A minibinder against terephthalate 1,2-dioxygenase

The starting design is a 67-residue minibinder that rests its first helix and second strand against terephthalate 1,2-dioxygenase from Pseudomonadota. All structures and binding effects described here are computed, not measured.

Target sequence: MSESIFEEINKFNTAYAACIDGDRLEAWPNFFTDHCLYKVTTVENYEAGRPAGLIYANSKGMLSDRISALREANIYESHRYRHLIGMPLIEDGQEVIACETAFFVSRIMRGGEISMFATGKYVDELVRTASGILIKKRVVVCDSISIDTLLAIPL

Starting design: GEVKIMKKTVKVLVEEESKSVKEAVKKVKEQFKKYEITKFIFNTQKNPDDPSGKIIDVLFYIEYEDK

Modelled complex:
Amino acid sequence: MSESIFEEINKFNTAYAACIDGDRLEAWPNFFTDHCLYKVTTVENYEAGRPAGLIYANSKGMLSDRISALREANIYESHRYRHLIGMPLIEDGQEVIACETAFFVSRIMRGGEISMFATGKYVDELVRTASGILIKKRVVVCDSISIDTLLAIPL
Amino acid sequence: GEVKIMKKTVKVLVEEESKSVKEAVKKVKEQFKKYEITKFIFNTQKNPDDPSGKIIDVLFYIEYEDK
Repeated sequence: MSESIFEEINKFNTAYAACIDGDRLEAWPNFFTDHCLYKVTTVENYEAGRPAGLIYANSKGMLSDRISALREANIYESHRYRHLIGMPLIEDGQEVIACETAFFVSRIMRGGEISMFATGKYVDELVRTASGILIKKRVVVCDSISIDTLLAIPL
Repeated sequence: GEVKIMKKTVKVLVEEESKSVKEAVKKVKEQFKKYEITKFIFNTQKNPDDPSGKIIDVLFYIEYEDK
């Protein structure tokens, strides 16, 4: 049974969230193309067209490098995320699919405290490959200007 | 011992298969081996003066204290 592009993207984002939230960070870069853009910024900067952001990576290799360094070097208060990812708003495209998808992320500290950590949207360029959907570009646009700039685990 | 804070930026040239960011992170952390590190976080930014995107700024936030 064939799937619609809407179903494929929903499954893809579900797998992406499960990967991060399940602490399978070494697999996270595999959601991206070799030459990609991953950027975390605020809605204020994004709407103003400012290049400033919180995080920037321009290749799968750089994403892998970040995770390796996180595992070996980062020291921070232990926590997990829970992503809830909404349905994508899909725009037309032949080879590159543009879409925007809302999310929110709660943060669960080792001691059990749960807080609303981030809300925002993914502004995406996705590609369909023979093996499934991959991210060419993901701009994570965070709604709050007060988001913690000391991000360790990716959004 | 009083907690001290260091903020610093290191510029790295990133190649596709390079571990340049990881190597920079390791080198910076080694500079603090005499201390008790209580927080060590880094993030990457595109260098604004490099249109190619190959020069990456690695921003560090480090909390530490005497052992």

The binder's first helix lies along the target's helical stretch from Asp65 to Ala73. Its second strand makes backbone hydrogen bonds to target Ile75 and Tyr56, and its third strand touches target Tyr56, Met62 and Leu150. Each step alters the parent, meaning the best design so far.

Step 1. The binder's second strand takes tyrosine in place of Phe42, isoleucine in place of Thr44 and methionine in place of Gln45. The old residues touch target Ala69, Leu70 and Asn74; Tyr56 and Met62; and Gly53 and Leu54, respectively. In predicted binding, the variant falls far short of the parent. It cannot be placed reliably on the target, so no single change can be blamed.

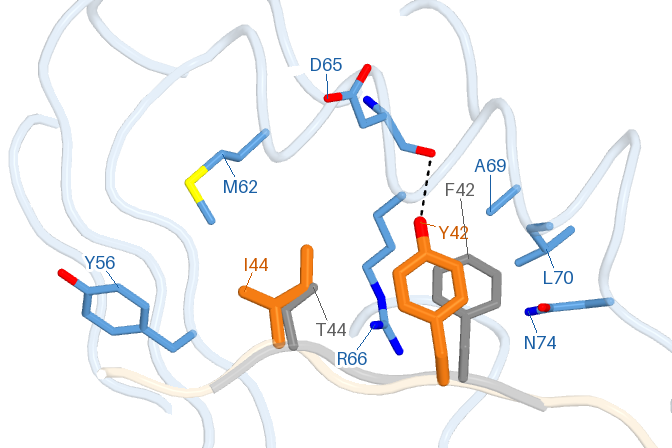
Tyrosine for Phe42 and isoleucine for Thr44, with old side chains gray, new ones orange and target residues, including Tyr56 and Ala69, blue. Dashes in these pictures mark polar contacts in a single prediction; a bond that most other predictions lack is treated as absent in the text.

Step 2. Aspartate goes in place of Tyr61, a third-strand residue resting on target Leu150. This produces much looser modelled binding than the parent's. Aspartate only grazes target Thr149, and binder Lys22 loses its hydrogen bonds to target Asp65 and Ser68. A short, charged group probably cannot cover the leucine as the ring does.

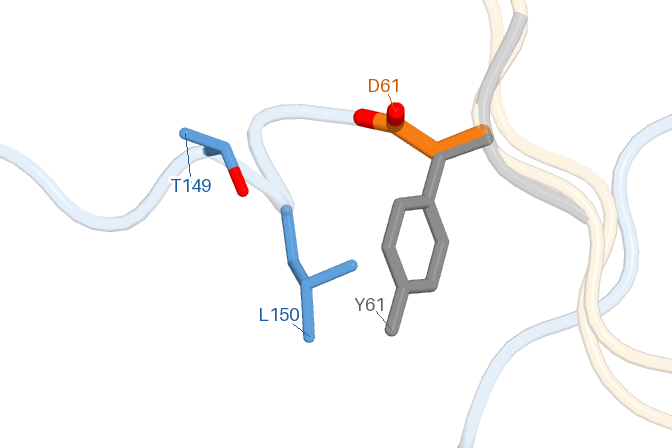
Aspartate for Tyr61, with target Thr149 and Leu150.

Step 3. Tryptophan goes in place of Ile37, which meets target Ile75 from the second strand. Binding is expected to decrease sharply. Tryptophan still touches that isoleucine, but binder Lys22 loses the same hydrogen bonds, so the bulk may disturb how the helix sits.

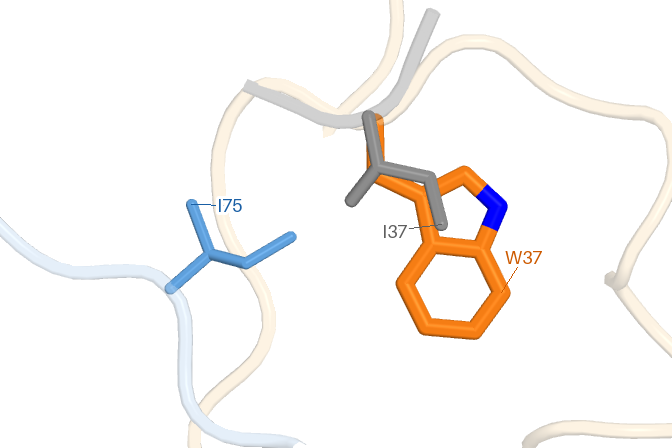
Tryptophan for Ile37, with target Ile75.

Step 4. Asparagine goes in place of Tyr61, the ring against target Leu150. The change is a predicted loss for binding. Asparagine finds no lasting contact, and the hydrogen bonds of binder Lys22 go again. Since a neutral replacement also suffers, lost packing probably matters here as well as charge.

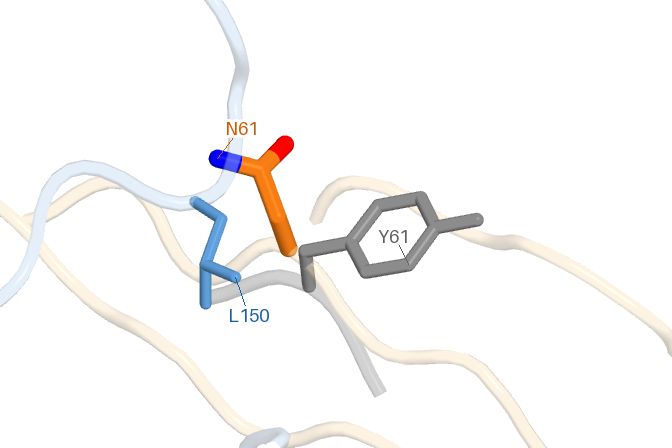
Asparagine for Tyr61, with target Leu150.

Step 5. Tyrosine goes in place of loop residue Lys19, with lysine in place of Val21 and leucine in place of Lys29 in the helix. The first two old residues lie by target Asp65, and the third contacts target Ala73. The variant's computed binding underperforms the parent's. Binder Tyr19 leans on target Asp65, and binder Lys21 bonds to target Ser68 and Glu72, while binder Leu29 has no stable partner. The new lysine may compete with binder Lys22, which loses the serine, but the effects cannot be separated.

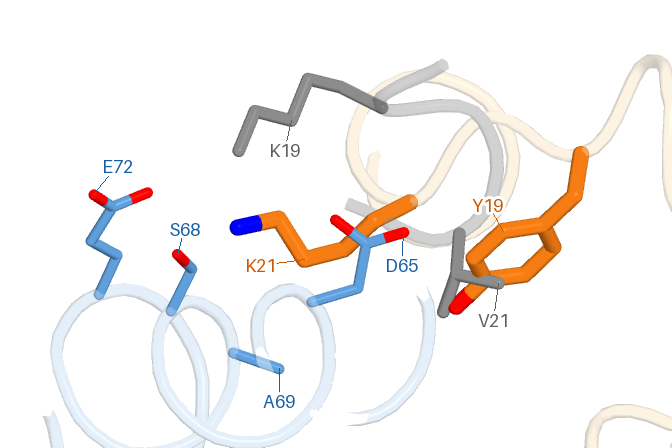
Lysine for Val21 and tyrosine for Lys19, with target Asp65, Ser68, Ala69 and Glu72.

Step 6. Leucine goes in place of Val25, a helix residue against target Ala69. The result is much looser predicted binding. Leucine also reaches target Ala73, but binder Lys22 and Phe42 lose target Ala69 and Leu70, respectively. The longer side chain may wedge the surfaces apart.

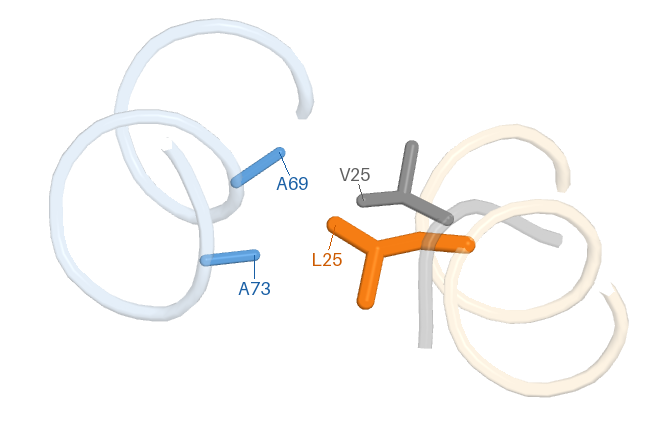
Leucine for Val25, with target Ala69 and Ala73.

Step 7. Asparagine goes in place of Ile41, which touches target Tyr76 and Leu150 from the second strand. Binding is expected to stay level, and the parent is retained. Asparagine keeps only the leucine contact, suggesting that packing against the tyrosine is dispensable.

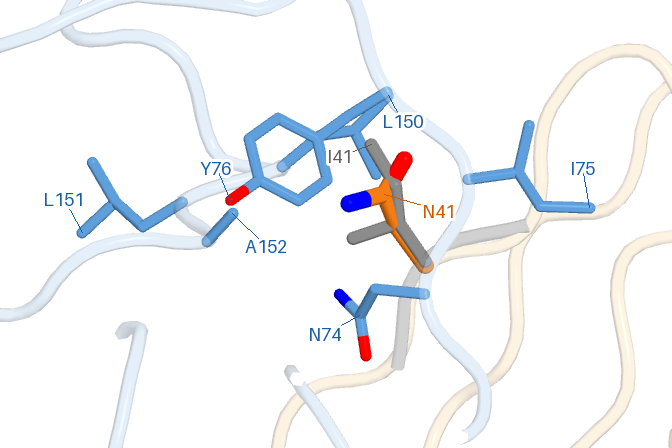
Asparagine for Ile41, with target residues including Tyr76 and Leu150.

Step 8. Leucine goes in place of Lys22, a helix residue that touches target Ala69, hydrogen-bonds to target Asp65 and Ser68, and forms a salt bridge with target Glu72. This is a predicted gain for binding, and the variant becomes the parent. Leucine keeps the backbone bond to the aspartate and lies against the other three residues. Nonpolar packing seems worth more here than polar pairings that must compete with water.

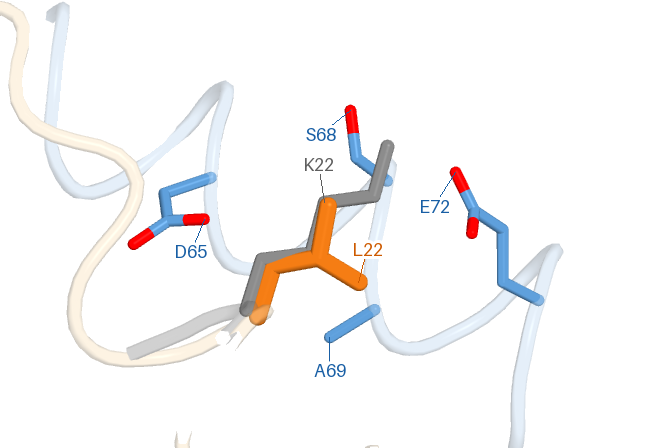
Leucine for Lys22, with target Asp65, Ser68, Ala69 and Glu72.

Step 9. Lysine goes in place of Leu22, tyrosine in place of Phe42 and methionine in place of Gln45. The first two old residues pack around target Ala69, and the third bonds to the backbone of target Gly53. In modelled binding, the variant badly underperforms the parent. Lysine and methionine only brush the target, and tyrosine retains just the alanine. Undoing step 8 probably contributes, though no change is isolated.

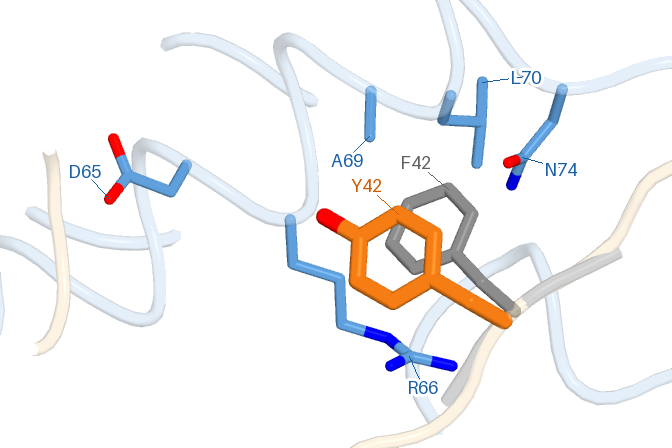
Tyrosine for Phe42, with target residues including Ala69, Leu70 and Asn74.

Step 10. Leucine goes in place of Gln45, glutamate in place of loop residue Lys46 and valine in place of third-strand Ile56. The glutamine bonds to target Gly53, the other two touch target Tyr56, and the isoleucine also meets target Met62. The changes produce tighter predicted binding, and all are carried forward. Leucine rests on target Leu54, glutamate forms a salt bridge with target Lys39 and touches target Pro51 and Tyr56, and valine preserves the old contacts. Both packing and charge pairing may help.

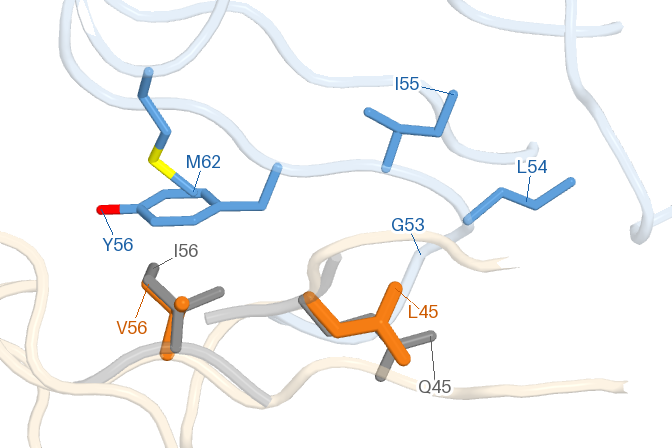
Leucine for Gln45 and valine for Ile56, with target residues including Leu54, Tyr56 and Met62.

Step 11. Glutamine goes in place of Asn43, a second-strand residue that touches target Ile55 and hydrogen-bonds to target Arg66 and the backbone of target Leu151. Binding is expected to drop far below the parent's. Of those contacts only the last survives, so the extra methylene probably pushes the amide out of position.

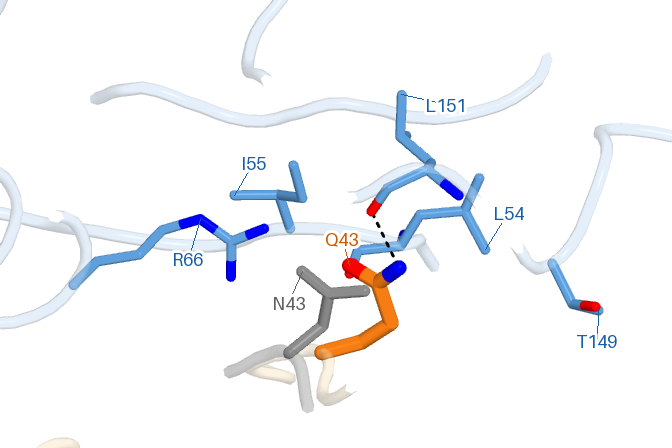
Glutamine for Asn43, with target residues including Ile55, Arg66 and Leu151.

Step 12. Aspartate goes in place of Glu46, which pairs with target Lys39 and touches target Pro51 and Tyr56. The change is a large computed loss for binding. Only the tyrosine contact remains, and binder Ser20 and Val21 lose backbone bonds to target Asp65. The charge is unchanged, but the shorter chain apparently cannot reach the lysine.

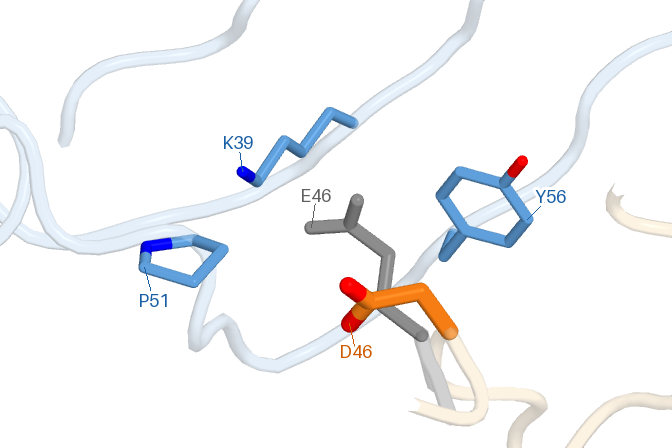
Aspartate for Glu46, with target Lys39, Pro51 and Tyr56.

Step 13. Tyrosine alone goes in place of Phe42, which lies against target Ala69, Leu70 and Asn74. Predicted binding parallels that of the parent, which is kept. Tyrosine touches only the alanine, suggesting that the other ring contacts are not essential and that this change by itself is unlikely to explain steps 1 and 9.

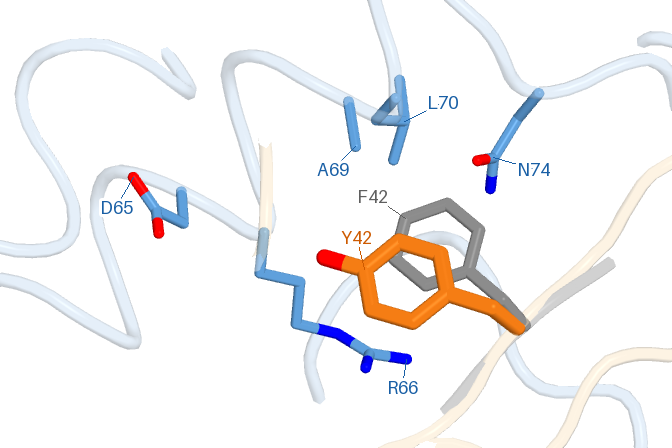
Tyrosine for Phe42, with target residues including Arg66, Ala69 and Leu70.

Step 14. Leucine goes in place of Lys29, which touches target Ala73 and hydrogen-bonds to its backbone. This produces roughly equivalent modelled binding and is not adopted. Leucine keeps the packing without the bond, which therefore seems to add little.

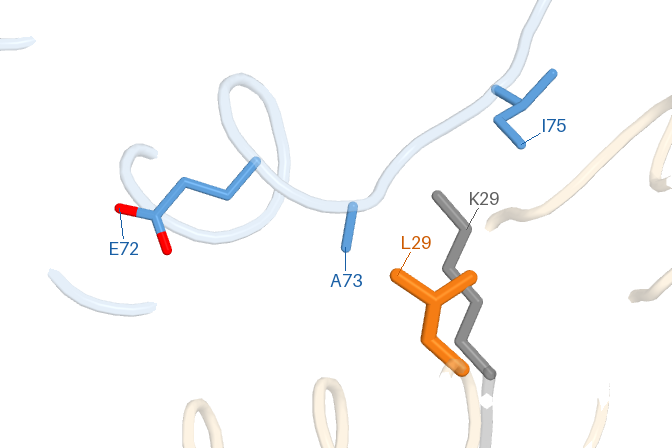
Leucine for Lys29, with target Glu72, Ala73 and Ile75.

Step 15. Isoleucine goes in place of Phe40, a second-strand residue covering target Ala73 and Ile75. Binding is expected to decrease greatly. The backbone bond to target Ile75 persists, but the side chain trades target Ala73 for Asn74, and binder Val25 leaves target Ala69. A smaller, branched group probably fills this space less well than the ring.

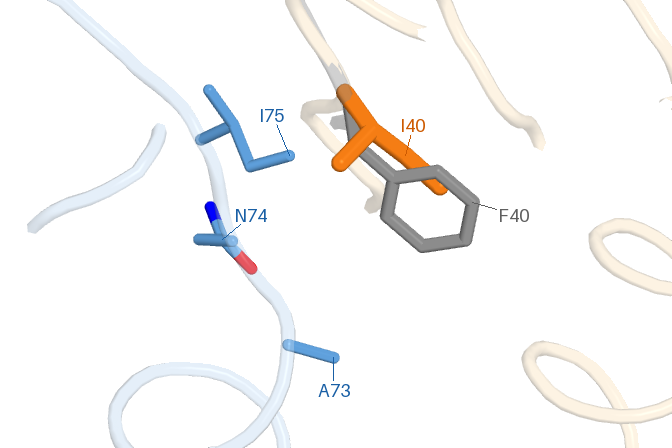
Isoleucine for Phe40, with target Ala73, Asn74 and Ile75.

Step 16. Lysine goes in place of Leu22, which spans target Ser68, Ala69 and Glu72. The reversal is a predicted loss for binding. Lysine forms a salt bridge with target Asp65 and a hydrogen bond to the serine, but as in step 8, polar contacts appear not to match leucine's packing.

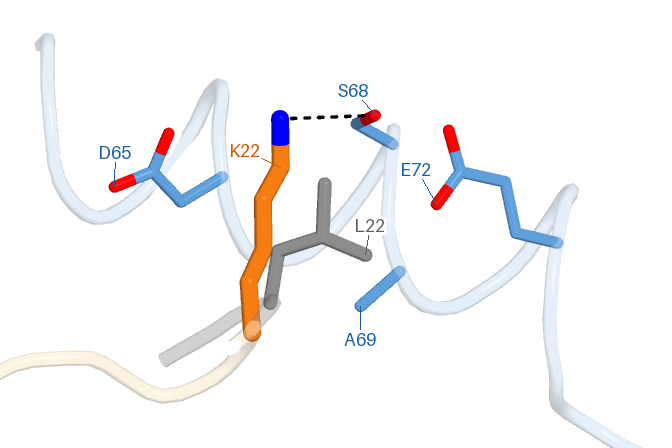
Lysine for Leu22, with target Asp65, Ser68, Ala69 and Glu72.

Step 17. Tryptophan goes in place of Leu45, which rests on target Leu54. The variant's computed binding trails far behind the parent's. Tryptophan keeps that contact and bonds to the backbone of target Gly53, so local contacts do not explain the result. Its bulk may shift the binder, whose Lys26 loses a salt bridge to target Glu72.

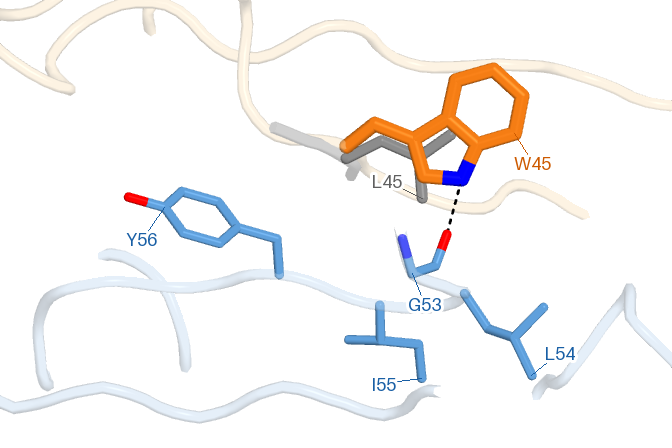
Tryptophan for Leu45, with target Gly53, Leu54, Ile55 and Tyr56.

Step 18. Glutamine goes in place of Phe42, the ring beside target Ala69, Leu70 and Asn74. It produces tighter predicted binding and is kept. Glutamine hydrogen-bonds to that asparagine, while binder Ser18 and Lys39 gain contacts with target Met62 and Leu150, respectively. The site seems to accept a ring but prefer a well-placed amide.

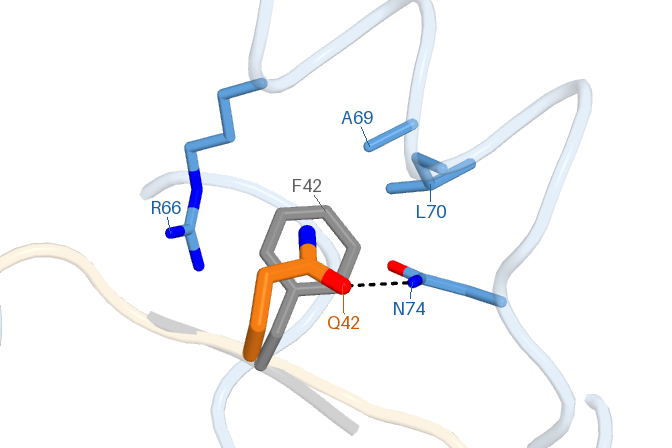
Glutamine for Phe42, with target Arg66, Ala69, Leu70 and Asn74.

The design from step 18 is the best overall, with a confidently modelled interface and far better predicted binding than the start. It carries Leu22, Gln42, Leu45, Glu46 and Val56.

Final design: GEVKIMKKTVKVLVEEESKSVLEAVKKVKEQFKKYEITKFIQNTLENPDDPSGKIVDVLFYIEYEDK

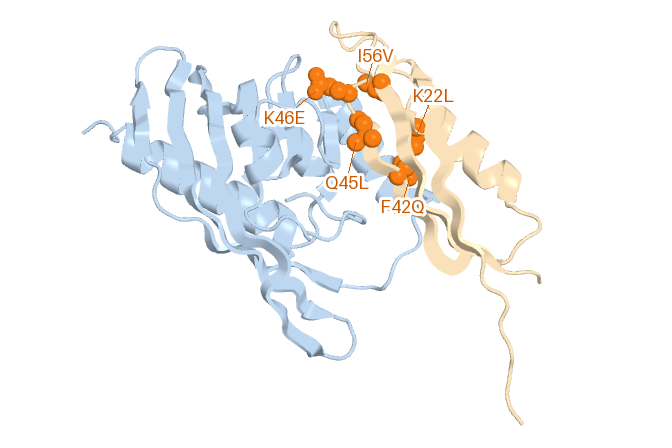
The final complex, with the target pale blue, the binder pale orange and side chains that differ from the start as orange spheres.

The predictions favor a binder whose second strand holds backbone bonds to target Ile75 and Tyr56. Along it they prefer an aromatic ring at position 40, glutamine at 42 facing target Asn74, and asparagine at 43 facing target Arg66. Leucine suits binder position 45, and 46 does well with an acid long enough to reach target Lys39, though both arrive with valine at 56 and share the credit. The binder helix fares best with leucine at 22 and compact valine at 25, and the third strand with tyrosine at 61 over target Leu150.

Binder positions 29 and 41 appear more forgiving. The predictions argue against extra bulk at binder positions 25, 37 and 45, short polar residues at 61, lysine at 22, and even one methylene added at 43 or removed at 46.